# Fitting a Helical Minibinder to a TIGR04076 Family Protein

A histidine on a target helix, able both to form hydrogen bonds and to offer its flat ring to nonpolar side chains, lay at the heart of this binding site. The target was a TIGR04076 family protein from the Terrabacteria group, and the binder was a 70-residue miniprotein. All structures and outcomes described here came from a structure prediction model rather than from measurement, and real binding may differ.

Target sequence: MPNLAKKARITVLKKISCSDIAEQYMGDDYKEMDMMPCPYLQEGQEFISDDWGKCPEGFCGWAWADIHQYLVQIMSGGNFTTYAKDEGVAIACCTDGFRPVVFKIERIEE

Starting binder sequence: PRSLPAKVEAVLAIVQAIPDPELRRQVAGGEHEMWRDMGKEYGPEMMNAAQRVRFDELLDEFEAVANRPN

Predicted starting complex, target first:
Amino acid sequence: MPNLAKKARITVLKKISCSDIAEQYMGDDYKEMDMMPCPYLQEGQEFISDDWGKCPEGFCGWAWADIHQYLVQIMSGGNFTTYAKDEGVAIACCTDGFRPVVFKIERIEE
Amino acid sequence: PRSLPAKVEAVLAIVQAIPDPELRRQVAGGEHEMWRDMGKEYGPEMMNAAQRVRFDELLDEFEAVANRPN
């Protein structure tokens, strides 16, 4: 069976620190760990999603779950052009309210 | 953040709407494996017992879609 789903490239576009919110609401143990902005991903970092949507090595599992509906739409040939400028592109973020990360999800046309 | 079953349910709806049945089956099979593995790795952090029941039902739905001929 040929693989019918397209691959996608996921790019870390921007790391955000919601420092005012974190100062007021983040638990003290986490504040002491110096975990803002997200320490696990770096802006400009790229990941390839395979044809089955498997979470790439080194990617964040929370973020993977958070962006997955956009990823599946892109890998299946869908678009978000009523919202995003280009076909085959989605912009999505993880749902961490203190230190969100914004991703670009790009369909790879082969 | 949204609970894990809610995220899975949203993806299931997208997969069920894929019009090409062969693509739909392939994507559903991959999603079944991915969410099952995600549930093992992150389940205790993401789900209480009731949510786990719903999550397992959703995994069954993905498997059903992966085996549906049309």

The histidine, His68, belonged to a helical stretch of the target running from Gly61 to Ser76, flanked by the target's N-terminal loop and a loop carrying Trp52. The binder rested its first two helices on this surface, with its Glu31 hydrogen-bonded to His68. Each variant was compared with the parent sequence, meaning the best design at that point, and its mutations were carried forward only where stated.

## The surface around target Val72 and Ser76

The mutation V15Y, in the binder's first helix, decreased predicted affinity. Val15 had only grazed target Val72, and with tyrosine the binder could not be placed reliably. A large aromatic ring may have needed more room than this position offered.

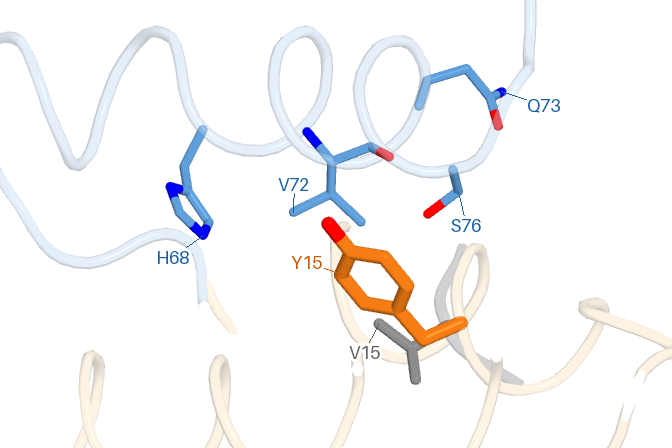
V15Y is shown laid onto the parent's pose near target His68, Val72, Gln73 and Ser76, with the old side chain gray, the new one orange and target residues blue. The close-ups each come from a single predicted structure, whose polar contacts are dashed; some don't hold up in repeat predictions, and the text doesn't count them.

In the second helix, L23M was predicted to be advantageous, and this variant became the parent sequence. Leu23 had rested against target Leu4, Ala5 and Ser76. Methionine kept the contacts with Leu4 and Ser76, while binder Val27 gained a backbone hydrogen bond to target Trp52. The flexible, unbranched side chain perhaps let the helix settle more comfortably while keeping the patch nonpolar.

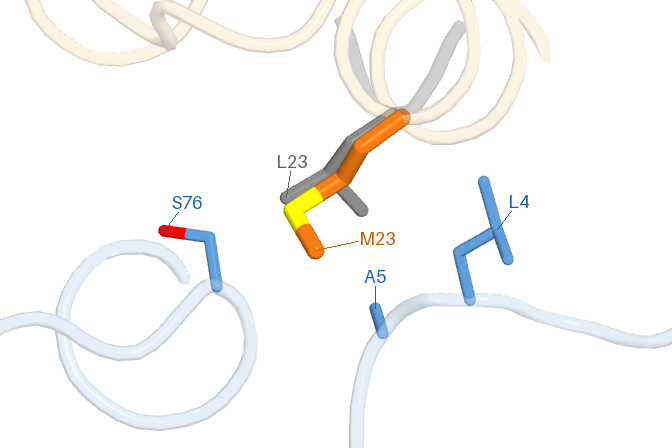
L23M is shown with target Leu4, Ala5 and Ser76.

One helical turn along, V27M left predicted affinity about the same. Methionine still lay against target Trp52 and also reached Ala5, Val72 and Ser76, but the backbone hydrogen bond to Trp52 disappeared. The gain and the loss may have offset each other, and Val27 stayed.

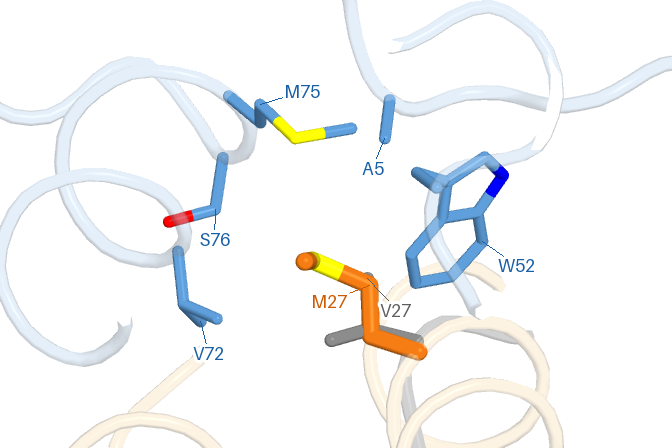
V27M is shown among target Ala5, Trp52, Val72, Met75 and Ser76.

## The target's helical face and N-terminal loop

With K7Y in the first helix, the modelled interaction got weaker. Lys7 had lain across target Ala65 and Asp66, forming a salt bridge with the aspartate. The variant had no dependable binding geometry, plausibly because a neutral ring could not replace that pairing of charges.

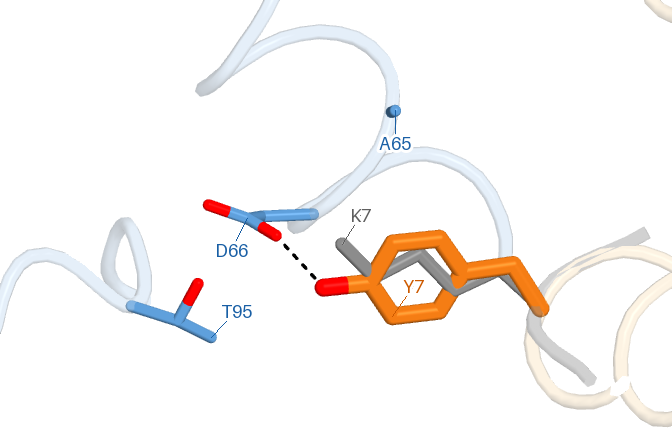
K7Y is shown beside target Ala65, Asp66 and Thr95.

A variant combining R2N, in the binder's N-terminal loop, with M23Q was predicted to bind more weakly. Arg2 had made no consistent contact in this parent, whereas Met23 had touched target Leu4 and Ser76. A polar amide probably suited the leucine less well than methionine did, but the variant's placement was uncertain and the effects of the two mutations could not be separated.

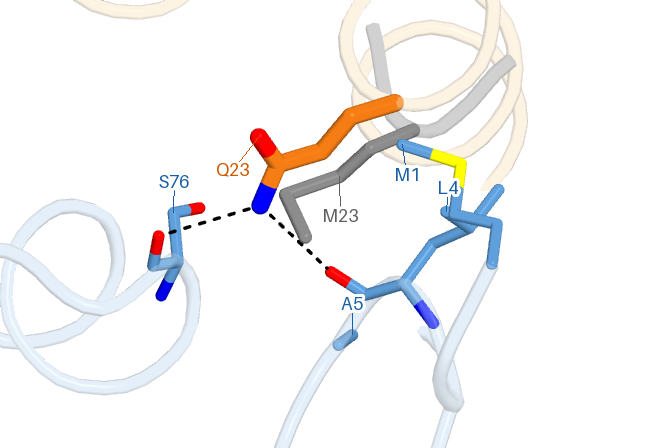
M23Q is shown with target Met1, Leu4, Ala5 and Ser76.

M34F, in the middle of the second helix, was predicted to be damaging. Met34 had fitted among target Gly53, Trp64 and His68, and the phenylalanine variant gave no well-defined complex. Since both side chains are hydrophobic, the likely difficulty was shape: methionine can bend into a space that excludes a rigid ring.

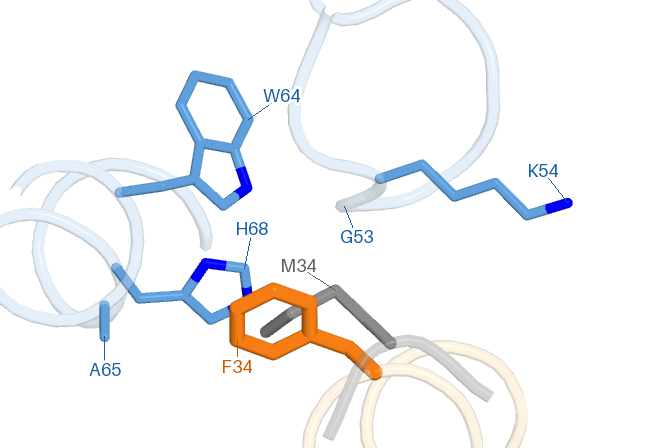
M34F is shown among target Gly53, Lys54, Trp64, Ala65 and His68.

Near the start of the same helix, E22A was predicted to be tolerated, with no clear gain or loss. Glu22 had leaned on target Leu4, which alanine scarcely reached. Elsewhere, binder Gln26 picked up target Asn3, and binder Met38 lost touch with target Gly61. The glutamate side chain appeared to contribute little.

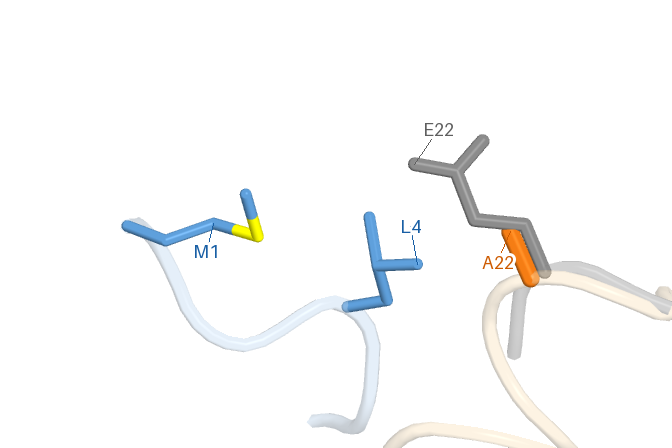
E22A is shown next to target Met1 and Leu4.

When M23E and Y42F were made together in the second helix, predicted affinity decreased sharply. Met23 had contacted target Leu4 and Ser76, and Tyr42 had covered target Gly61, but no trustworthy arrangement emerged for the variant. Burying a carboxylate beside leucine would be costly, because the charge gives up water without gaining a partner. Loss of the Tyr42 hydroxyl could also have contributed.

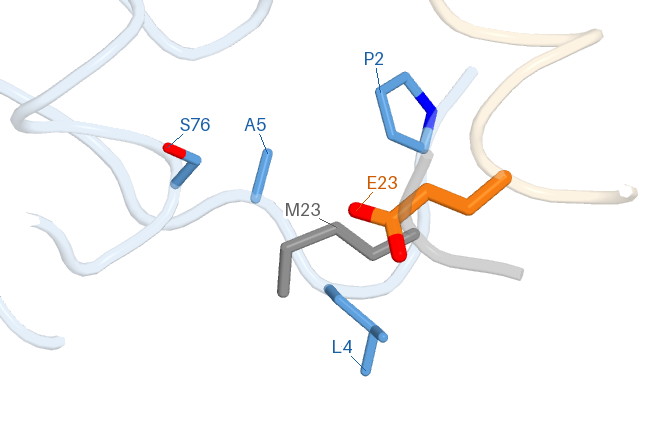
M23E is shown with target Pro2, Leu4, Ala5 and Ser76.

## The patch from target Gly61 to Ala65

M38Y, also in the second helix, made the modelled interaction much stronger and joined L23M in the parent sequence. Met38 had lain against target Gly61, Trp64 and Ala65. Tyrosine preserved those contacts and added a hydrogen bond to the Gly61 backbone. Meanwhile, binder Met34 gained contact with target Trp52, and binder Val27 lost its backbone hydrogen bond to that residue.

Glycine has no side chain to screen its backbone, and alanine has only a methyl group. Tyrosine probably suited this open patch because its ring could cover the surface while its hydroxyl reached an exposed peptide group.

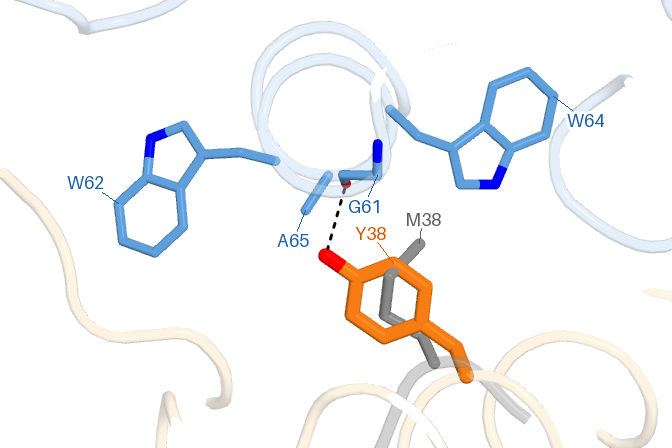
M38Y is shown with target Gly61, Trp62, Trp64 and Ala65.

At the beginning of the first helix, L4T lowered predicted affinity. Leu4 had just brushed target Ala65, and threonine made no lasting contact. So small a contact hardly explained the result, and threonine's lower tendency to form helices may have played a part.

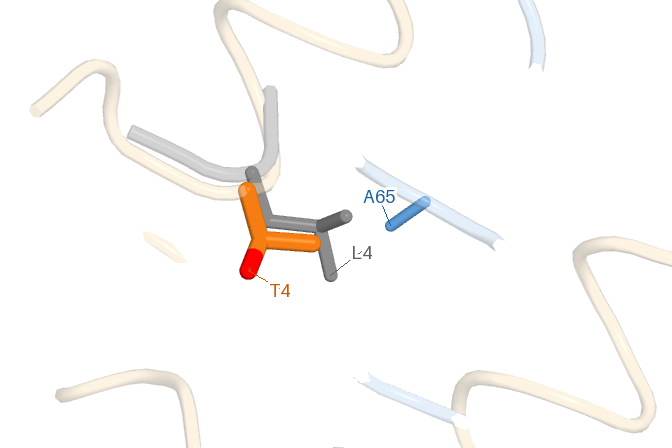
L4T is shown near target Ala65.

The pairing of I18T, in the loop between the first two helices, with Y38L was predicted to be severely damaging. Threonine gave up the contact of Ile18 with target Ser76. Leu38 touched only target Ala65, losing Gly61, Trp64 and the hydrogen bond, although binder Lys7 gained packing against target Asp66. Both ends of the helical stretch thus lost contacts, and this variant alone could not show which loss mattered more.

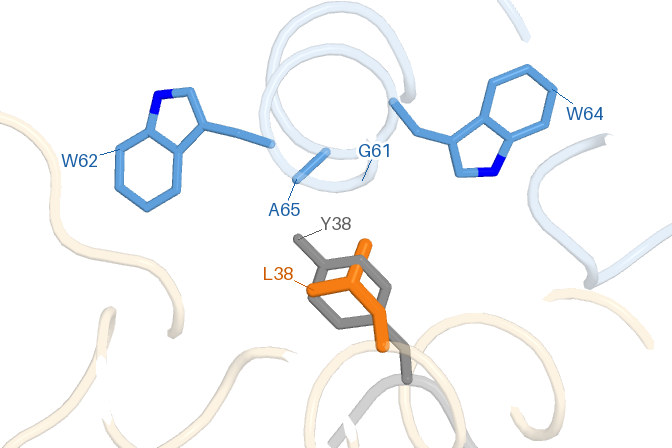
Y38L is shown beside target Gly61, Trp62, Trp64 and Ala65.

## The N-terminal loops of both chains

The charge reversal E22R left the modelled interaction essentially unchanged. Glu22 had contacted target Met1 and Leu4, whereas arginine only skimmed Leu4, and binder Met34 lost its contact with target Trp52. Taken with E22A, this suggested that neither charge nor length mattered much at position 22.

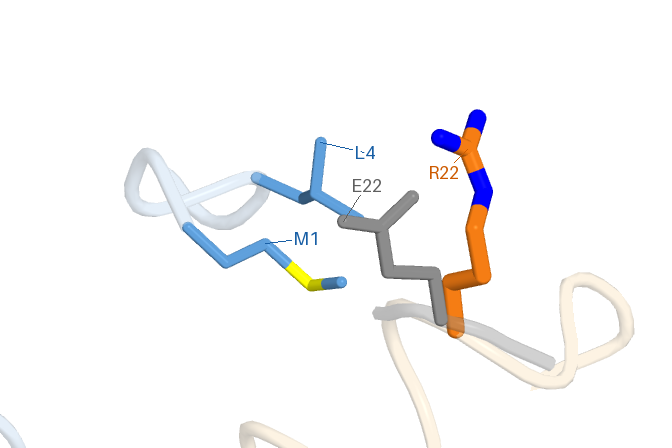
E22R is shown with target Met1 and Leu4.

A variant carrying P1S and R2S at the binder's N terminus was predicted to bind more tightly, and it became the parent sequence. Ser1, like Pro1, made only glancing contact with target Thr95. Arg2 had by this stage formed a hydrogen bond to target Gln69, whereas Ser2 had no regular partner. The contacts therefore did not explain the improvement, and neither mutation could be credited alone.

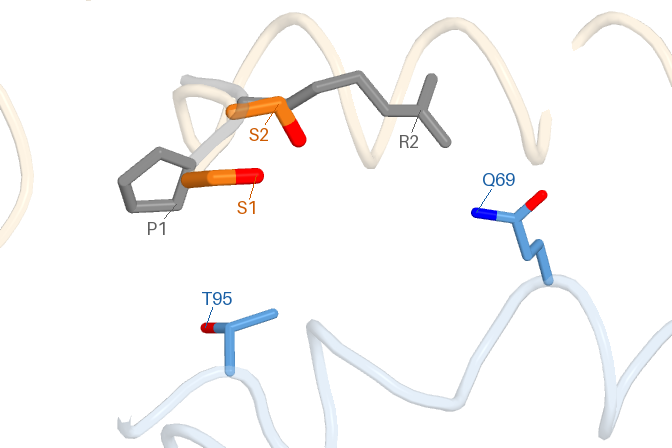
P1S and R2S are shown with target Gln69 and Thr95.

## The target's Trp52 loop and the adjoining helical face

Together, the second-helix mutations M34Q and D37Q decreased predicted affinity. Met34 had nestled among target Trp52, Gly53, Trp64 and His68, and glutamine exchanged that packing for a hydrogen bond to Trp64. Gln37 lacked the faint contact of Asp37 with target Gly53, and binder Glu31 no longer lay against Trp52. The new hydrogen bond probably failed to repay the lost nonpolar packing, although D37Q may have shared responsibility.

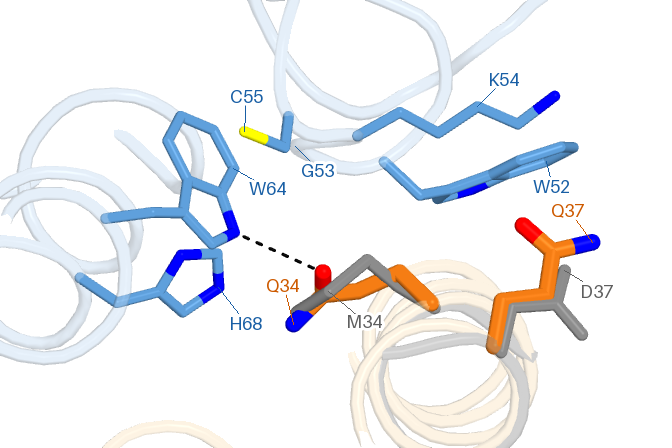
M34Q and D37Q are shown among target Trp52, Gly53, Lys54, Cys55, Trp64 and His68.

V27M, made this time in the newer parent sequence, was predicted to be tolerated without clear benefit. Methionine traded the contact of Val27 with target Trp52 for contacts with Ala5, Val72 and Ser76, and binder Met34 also lost Trp52. In both backgrounds, reaching more of the target had brought no evident advantage, and valine remained.

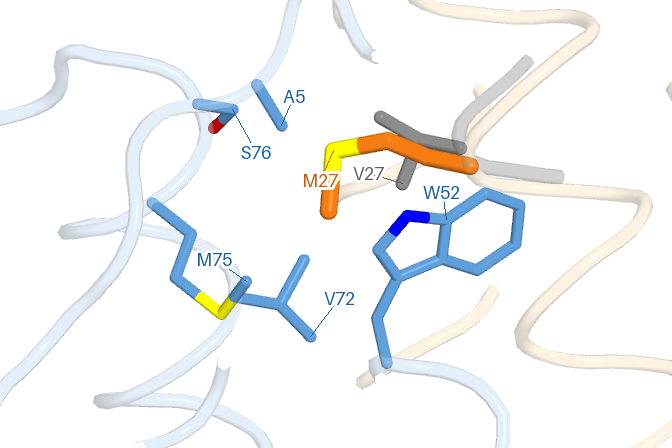
V27M is shown with target Ala5, Trp52, Val72, Met75 and Ser76.

With Y38L alone, the modelled interaction got much weaker. Leucine touched target Gly61 but could not reproduce the hydrogen bond to its backbone, and it no longer reached Trp64 or Ala65. Binder Met34 lost target Trp52 and Gly53 while gaining Lys54, and binder Glu45 lost target Trp62. Replacing the tyrosine was thus enough for a large penalty without I18T, apparently because the shorter, branched side chain fitted poorly and unsettled its neighbours.

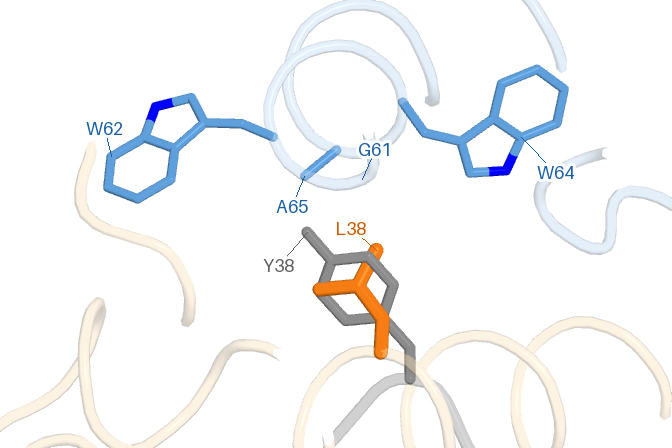
Y38L is shown with target Gly61, Trp62, Trp64 and Ala65.

In the first helix, the combination of A10S and V15L was predicted to be damaging. Ser10 grazed target Gln69 much as alanine had, while Leu15 lost the light contact of Val15 with target Val72. These small changes offered little explanation. Serine may have destabilized the helix, or position 15 may have disfavored larger side chains, as V15Y had also suggested.

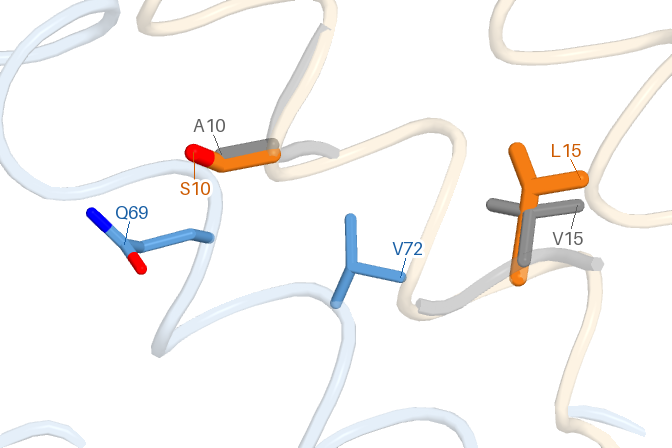
A10S and V15L are shown near target Gln69 and Val72.

## The whole interface

The best design overall carried P1S, R2S, L23M and M38Y. It was predicted to bind far more tightly than the starting design, and its interface was modelled with confidence.

Final binder sequence: SSSLPAKVEAVLAIVQAIPDPEMRRQVAGGEHEMWRDYGKEYGPEMMNAAQRVRFDELLDEFEAVANRPN

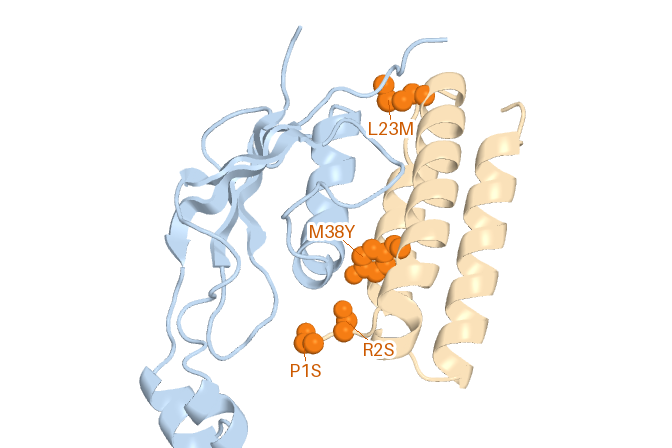
The final complex is shown with the target pale blue, the binder pale orange and the side chains that differ from the start as orange spheres.

The predictions favored a binder whose second helix carried most of the interface. The clearest preference was for tyrosine at position 38, covering target Gly61, Trp64 and Ala65 and hydrogen-bonding to the glycine backbone. Flexible, nonpolar methionines were favored at position 34, between the target's Trp52 loop and His68, and at position 23, against target Leu4 and Ser76. On the first helix, Lys7 supplied a positive charge for target Asp66. Binder Val11, Ile14, Gln26, Glu31, Trp35 and Met46 also lined the interface but were never varied, so their requirements remained unknown.

Binder position 22 accepted glutamate, alanine or arginine, position 27 accepted valine or methionine, and the N-terminal serines were favored as a pair. The predictions argued against leucine at position 38, threonine at position 4, and the aromatic rings tried at positions 7, 15 and 34. Less certainly, because the evidence came from double mutants, they also argued against polar or charged side chains in place of Met23 and Met34.